# Varying a minibinder against an archaeal NUDIX protein

The target was a NUDIX domain-containing protein from Archaea.

Target sequence: MVYNRAAVIIIDKDKVLLLHRIKKGKDYYVIPGGTIEEDEKPEEAAVREIKEETNFDIELGEVFCRVNDFMHNGIYFLAKKFSGELRLGGPELQRVNDNNQYHLEWVHKKDLQKLLLYPKEVKEKIMDYFSS

Starting binder: GEEIIKEIKKLMKEGEKEAKGKDEDEKYDIAEKLYIAVKKIEGKLDEESYKLLFEFMMRLGFSPDEIFIMFMLFMEQ

Co-folded model of the target and the binder:
Amino acid sequence: MVYNRAAVIIIDKDKVLLLHRIKKGKDYYVIPGGTIEEDEKPEEAAVREIKEETNFDIELGEVFCRVNDFMHNGIYFLAKKFSGELRLGGPELQRVNDNNQYHLEWVHKKDLQKLLLYPKEVKEKIMDYFSS
Amino acid sequence: GEEIIKEIKKLMKEGEKEAKGKDEDEKYDIAEKLYIAVKKIEGKLDEESYKLLFEFMMRLGFSPDEIFIMFMLFMEQ
């Protein structure tokens, strides 16, 4: 079974919204998103996951990129609009402790190259977006 | 091949037994140890072995998104 993931690139001027994770001494970033459920369209999953994780209501734009390999089939949307008050949520919040931390963070484009952001292919495409 | 898959399944059974009653951090360490063992057996993680490890980690209580990220972190080493 291949993991099907929907995620959203949310950009405000020169910043992208990322989920900052600190777990077992590892400090890294991921794109907000999650599992596409069995009877769910990718667009529905993207909107649902972003609402759950960030509290934002979003209008999806175009597909920003796709990453497909044996680990996951990922579809990454660009948000056209977003609104609401940013607030961390979702099931991972219940597991936060000294060794497992999650933070929502607006990350400036100048800082992206220095960060561990997964998937790396998506990191590169975000950097390309800011450079065009 | 088929012999490699049988060996991987044995390691998973041992890992599940070891993980019984353990907390999340201990289960993470068990999953990482199993990943390393599988990689040594195959040299390179193939799709079938990844799927088996994925299912194993689901049984330990990790979510699909967690498992996906954990593999990317494991592969960085």
């Amino acid at each position: 079974m291949v993991y099907n993931r929907a995620a959203v690139i949310i950009i405000d001027k020169d910043k992208v919204l990322l989920l900052h994770r600190i777990k077992k001494g590892k400090d890294y970033y991921v794109i907000p998103g999650g599992t596409i459920e069995e009877d769910e369209k990718p667009e529905e999953a993207a909107v649902r996951e972003i609402k759950e994780e960030t509290n934002f209501d979003i209008e999806l734009g175009e597909v920003f990129c796709r990453v497909n390999d044996f680990m996951h089939n990922g579809i990454y949307f660009l948000a056209k609009k977003f609104s609401g008050e940013l607030r961390l949520g979702g099931p991972e919040l219940q597991r936060v402790n000294d060794n497992n931390q999650y933070h929502l963070e607006w990350v400036h484009k100048k800082d992206l190259q220095k960060l561990l952001l997964y998937p790396k292919e998506v990191k590169e495409k975000i950097m390309d977006y800011f450079s065009s | 091949g088929e012999e490699i898959i049988k060996e991987i399944k044995k390691l998973m059974k041992e890992g599940e037994k070891e993980a019984k009653g353990k907390d999340e951090d201990e289960k993470y360490d068990i999953a990482e140890k199993l990943y390393i063992a599988v990689k040594k057996i195959e040299g390179k993680l193939d799709e079938e072995s990844y799927k088996l490890l994925f299912e194993f980690m689901m049984r330990l209580g990790f979510s699909p998104d967690e498992i996906f990220i954990m593999f990317m972190l494991f592969m960085e080493q």

All structures and binding effects described here were predicted by computer, not measured at the bench.

## 1. L73V

L73V was predicted to stabilize the complex, and this variant became the reference. On the binder's fourth helix, Leu73 had rested against target Tyr28 and Tyr118. Valine kept both and also reached target Lys26, so the shorter, branched side chain may have fitted more snugly.

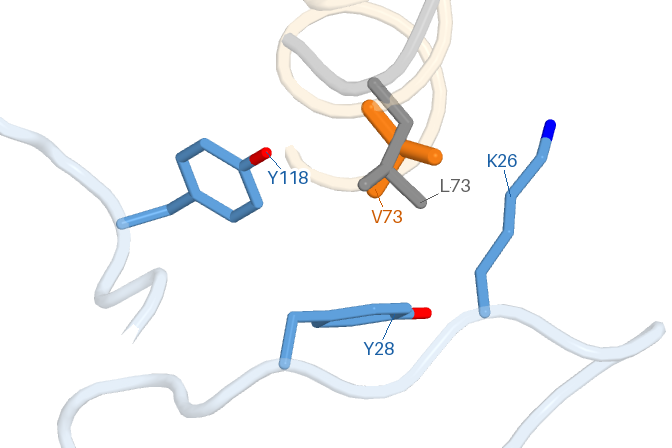
L73V beside target Lys26, Tyr28 and Tyr118, with the old side chain gray, the new one orange and target residues blue. In every panel, a dashed line is a polar contact in that particular model; some don't hold up in repeat predictions, and the text doesn't count them.

## 2. D46Q, E47L, D65P

With D46Q, E47L and D65P, modelled binding became far weaker, and the changes were dropped. Leu47 still met target Phe70, while Gln46 made no lasting contact. On helix 4, Pro65 gave up aspartate's hydrogen bond to target Tyr3 and salt bridge to Arg5, a plausible cost that was not tested alone.

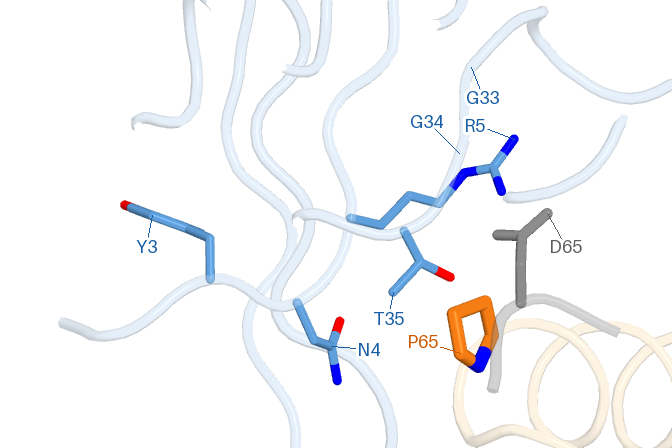
D65P near target Tyr3, Asn4, Arg5 and Thr35.

## 3. E66I, E76M, Q77T

The computed effect of E66I, E76M and Q77T was a large reduction in binding, so the reference stood. Binder Glu66 and Glu76 had paired with target Arg95 and Lys120, respectively. Removing those acids may have mattered, but the variant could not be placed reliably on the target.

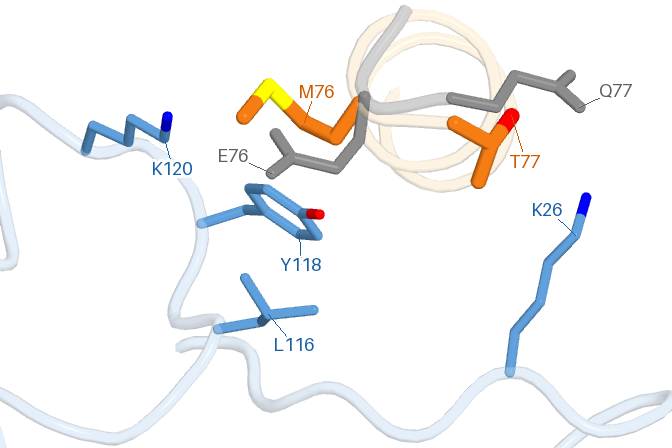
E76M and Q77T with target Lys26, Tyr118 and Lys120.

## 4. E66D, M72Y

Taken together, E66D and M72Y appeared binding-neutral in the prediction and were not kept. Asp66 bridged to target Arg21 as well as Arg95. Tyr72 preserved methionine's packing and added hydrogen bonds to target Asp69 and His72. Losses elsewhere, including binder Tyr50's hydrogen bond to the target Met71 backbone, may have offset those gains.

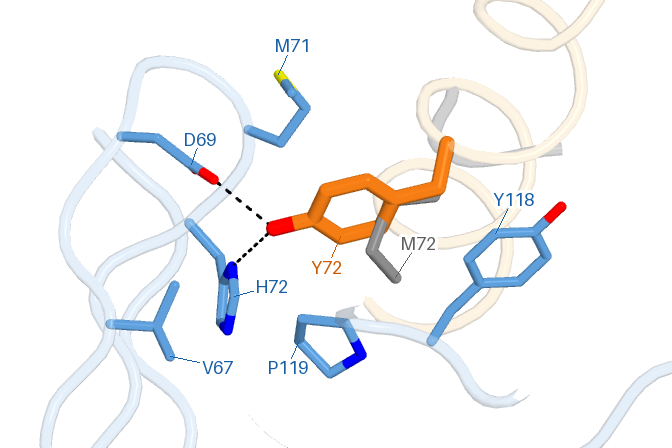
M72Y among target Asp69, Met71, His72, Tyr118 and Pro119.

## 5. F68A, M72Y

F68A with M72Y diminished predicted affinity, and the pair was discarded. Binder Phe68 had nestled among target Tyr3, Arg5, Met71, His72 and Pro119, whereas alanine reached only His72. Tyr72 made the same contacts as in variant 4, which suggested, without proving, that the space left at position 68 was costly.

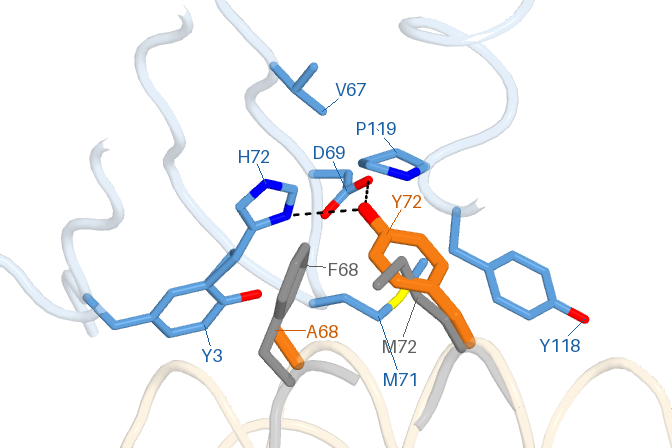
F68A and M72Y with target Tyr3, Asp69, His72 and Pro119.

## 6. E47D, E66D, F68H

E47D, E66D and F68H greatly destabilized the modelled complex and were set aside. The shorter Asp47 lost target Phe70, while Asp66 held on to Arg95. His68 hydrogen-bonded to target Tyr3 and Asp69 but no longer lay against Arg5 or Pro119. The polar gains perhaps failed to repay the lost packing.

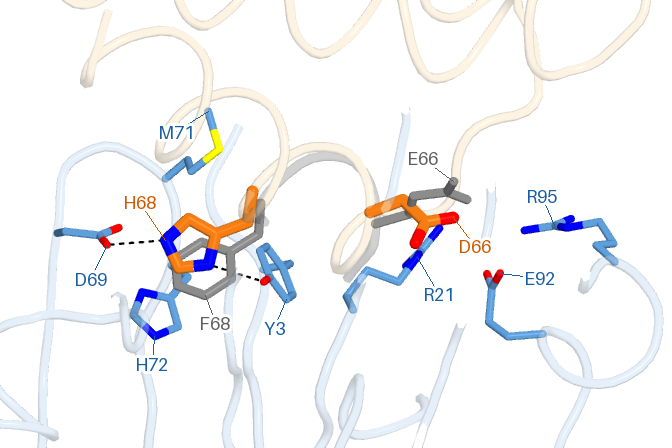
F68H and E66D with target Tyr3, Asp69, Glu92 and Arg95.

## 7. D46N, D65E, I69E

Once D46N, D65E and I69E were introduced, the design was predicted to bind more tightly and became the reference. On helix 4, Glu69 retained isoleucine's packing against target Tyr28 and Val30, while its carboxylate added a salt bridge to Arg21 and a hydrogen bond to that tyrosine. Glu65 still paired with target Arg5, and Asn46 only grazed target Phe70. The new bonds offered a likely explanation, though no change was isolated.

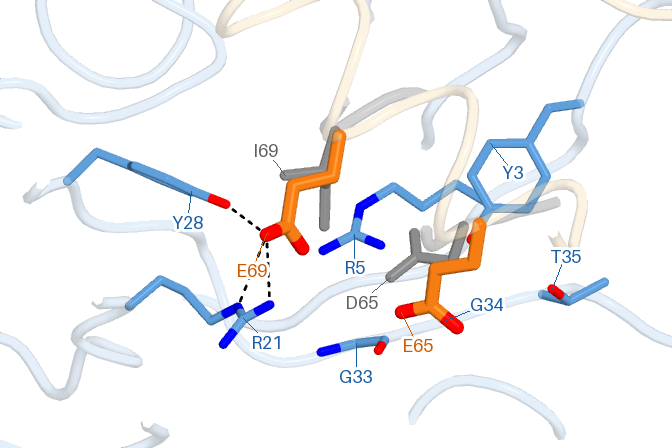
D65E and I69E with target Tyr3, Arg5, Arg21 and Tyr28.

## 8. F68L, E69K

Judged against the new reference, F68L and E69K sharply reduced predicted binding and were rejected. No dependable binding arrangement emerged. Lysine put a positive charge where an acid had paired with target Arg21, and leucine removed a ring beside target Tyr3 and His72. Either could have hurt.

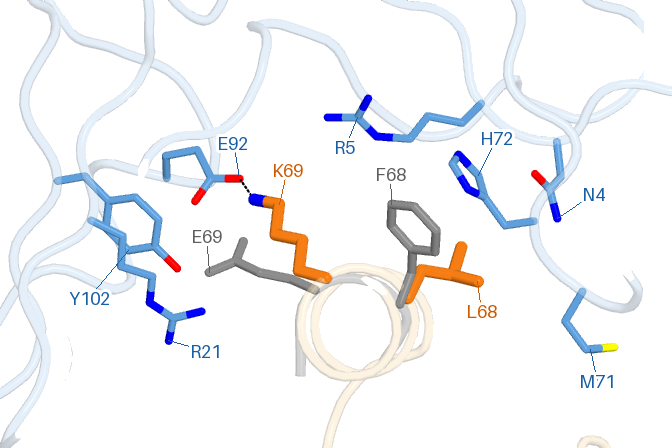
E69K and F68L with target Arg5, Arg21, His72 and Glu92.

## 9. M72Y, E76D

As a pair, M72Y and E76D appeared to favor binding in the model, and both entered the reference. Methionine had only packed against target Met71 and Tyr118; Tyr72 also reached Pro119 and hydrogen-bonded to Asp69 and His72. A helical turn later, Asp76 kept the salt bridge to target Lys120 and gained a hydrogen bond to Tyr118. Since M72Y had brought no net gain in earlier combinations, the benefit may have depended on Asp76 or the updated background.

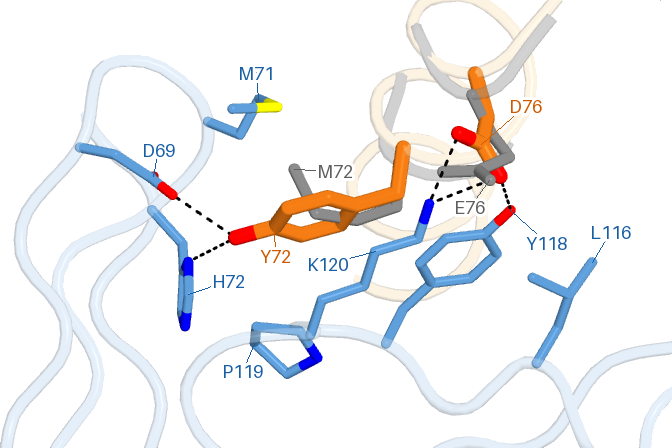
M72Y and E76D with target Asp69, His72, Tyr118 and Lys120.

## 10. F54W, I67T, F68M

With F54W, I67T and F68M, predicted affinity stayed about level, so the reference remained. On helix 3, Trp54 kept target Tyr3 but lost Met1. Binder position 67 had no stable contact either way. Met68 still covered target Tyr3, Arg5 and His72, though not Pro119, suggesting that a long hydrophobic chain could replace the ring.

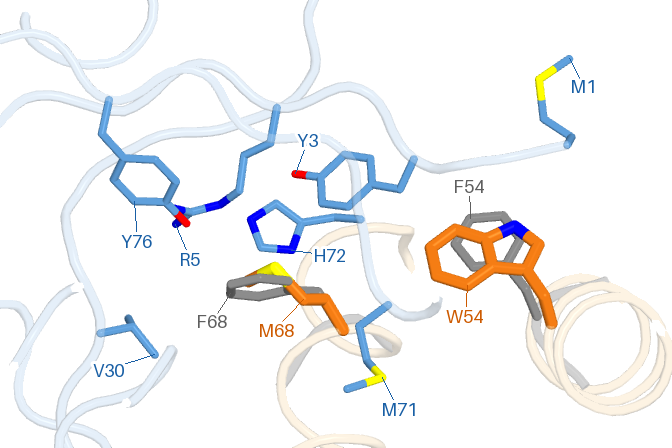
F68M and F54W with target Met1, Tyr3, Arg5 and His72.

## 11. E47K, F54W

E47K and F54W left the complex's computed stability essentially unchanged and were not adopted. On helix 3, Lys47 leaned on target Phe70 as glutamate had, so that contact probably depended more on the carbon chain than on charge. Trp54 again touched target Tyr3 without Met1.

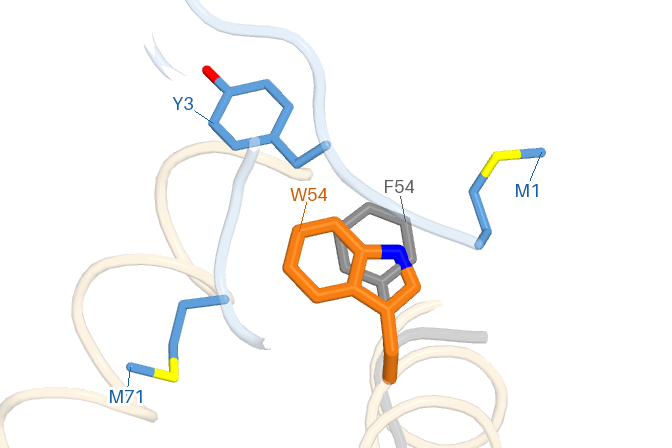
F54W near target Met1, Tyr3 and Met71.

## 12. F54W, E55N, F68M

After F54W, E55N and F68M, expected binding was neither clearly tighter nor weaker, and none was retained. Trp54 merely brushed target Met1, Asn55 lost glutamate's faint contact with it, and Met68 packed as in variant 10. The contact between binder position 54 and target Tyr3 therefore seemed dispensable.

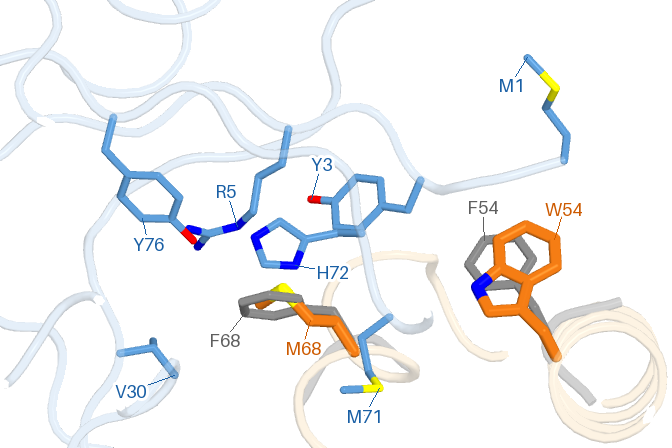
F68M and F54W beside target Met1, Tyr3, Arg5 and His72.

## 13. E47K, P64G

The predicted effect of E47K and P64G was roughly neutral, leaving the reference in place. Lys47 again lay against target Phe70. At the start of helix 4, Gly64 lost most of proline's contact with target Tyr3, while binder Glu65 gained packing against target Arg5, perhaps compensating.

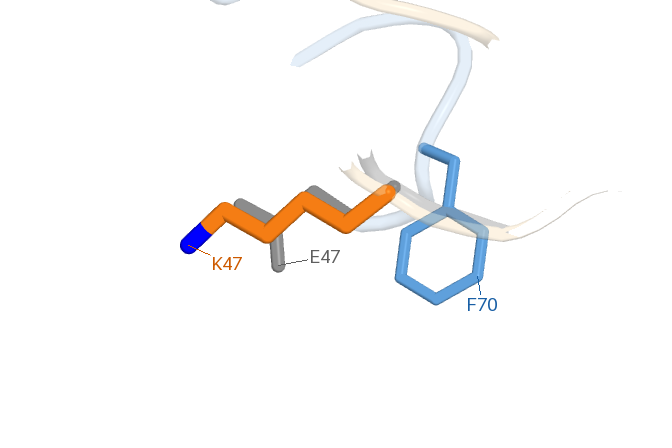
E47K next to target Phe70.

## 14. K51D, F68M

Together, K51D and F68M made little difference to modelled binding and were not carried forward. Binder position 51 only skimmed the target's N-terminus with either charge. Met68 once more preserved phenylalanine's contacts except for target Pro119.

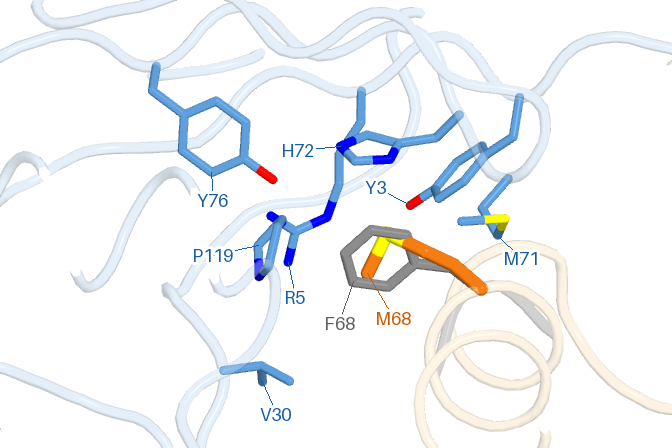
F68M among target Tyr3, Arg5, His72 and Pro119.

## 15. E24R, E32D, D76W

For E24R, E32D and D76W, predicted affinity fell far below that of the reference, which stayed. On helix 2, Arg24 traded salt bridges with target Lys23 and Arg95 for a positive charge close to Arg95, and Asp32 lost a marginal contact with target Lys26. Trp76 still lay against target Tyr118 but forfeited the hydrogen bond to it and the bridge to Lys120. Broken charge pairing at either site could have explained the drop.

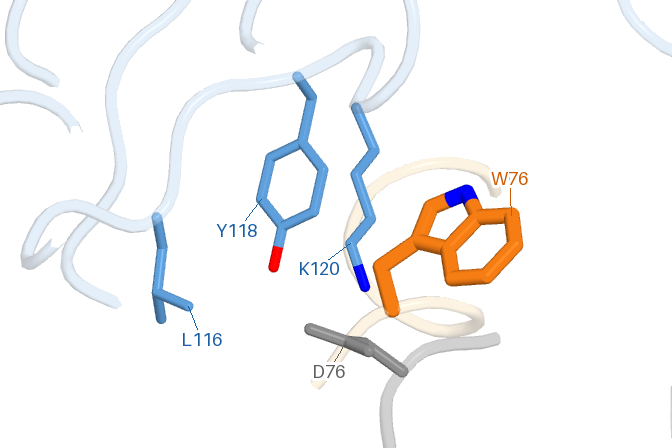
D76W with target Leu116, Tyr118 and Lys120.

## 16. D29L, S63I, E69R

D29L, S63I and E69R were predicted to destabilize the complex severely and were discarded. Leu29 lost helix 2's salt bridge to target Lys24, and loop residue Ile63 exchanged a hydrogen bond to target Glu92 for packing. Arg69 found target Glu53 and Glu92, but abandoned target Arg21 and Tyr28 and sat near the like charge of Arg5. The new contacts apparently could not cover the combined losses.

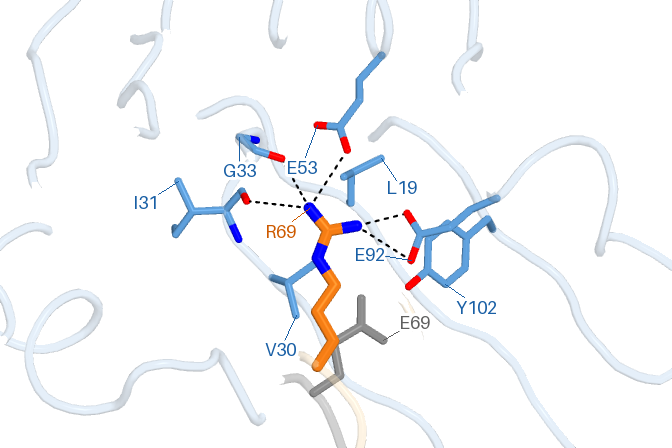
E69R with target Val30, Ile31, Glu53 and Glu92.

## The resulting design and what the predictions favored

Variant 9 was best overall, with far better predicted binding than the start. It carried D46N, D65E, I69E, M72Y, L73V and E76D.

Final binder: GEEIIKEIKKLMKEGEKEAKGKDEDEKYDIAEKLYIAVKKIEGKLNEESYKLLFEFMMRLGFSPEEIFEMFYVFMDQ

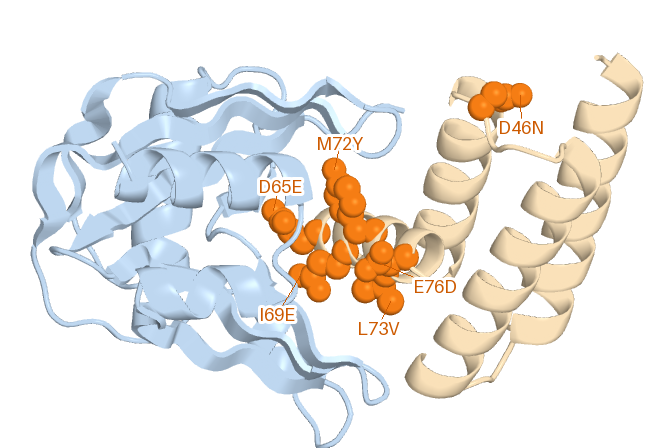
The final complex, with the target pale blue, the binder pale orange and side chains that differ from the start as orange spheres.

The predictions favored an acidic binder face against the target's basic residues, carried mainly by helix 4. Binder Glu65, Glu66, Glu69 and Asp76 paired with target Arg5, Arg95, Arg21 and Lys120, respectively. From helix 2, Glu24 engaged target Lys23 and Arg95, and Asp29 engaged Lys24.

Between those charges, the models favored a large hydrophobic side chain at binder position 68 (phenylalanine or methionine), a tyrosine at 72 that both packed and hydrogen-bonded, and a compact valine at 73. Only the valine was tested alone, so the other preferences were inferred from combinations. Binder positions 51, 54, 55, 64 and 67 tolerated the changes tried, and 47 accepted lysine.

The combinations to avoid, by these predictions, were those that put nonpolar or positive residues in place of the salt-bridging acids, or a small or polar side chain at position 68.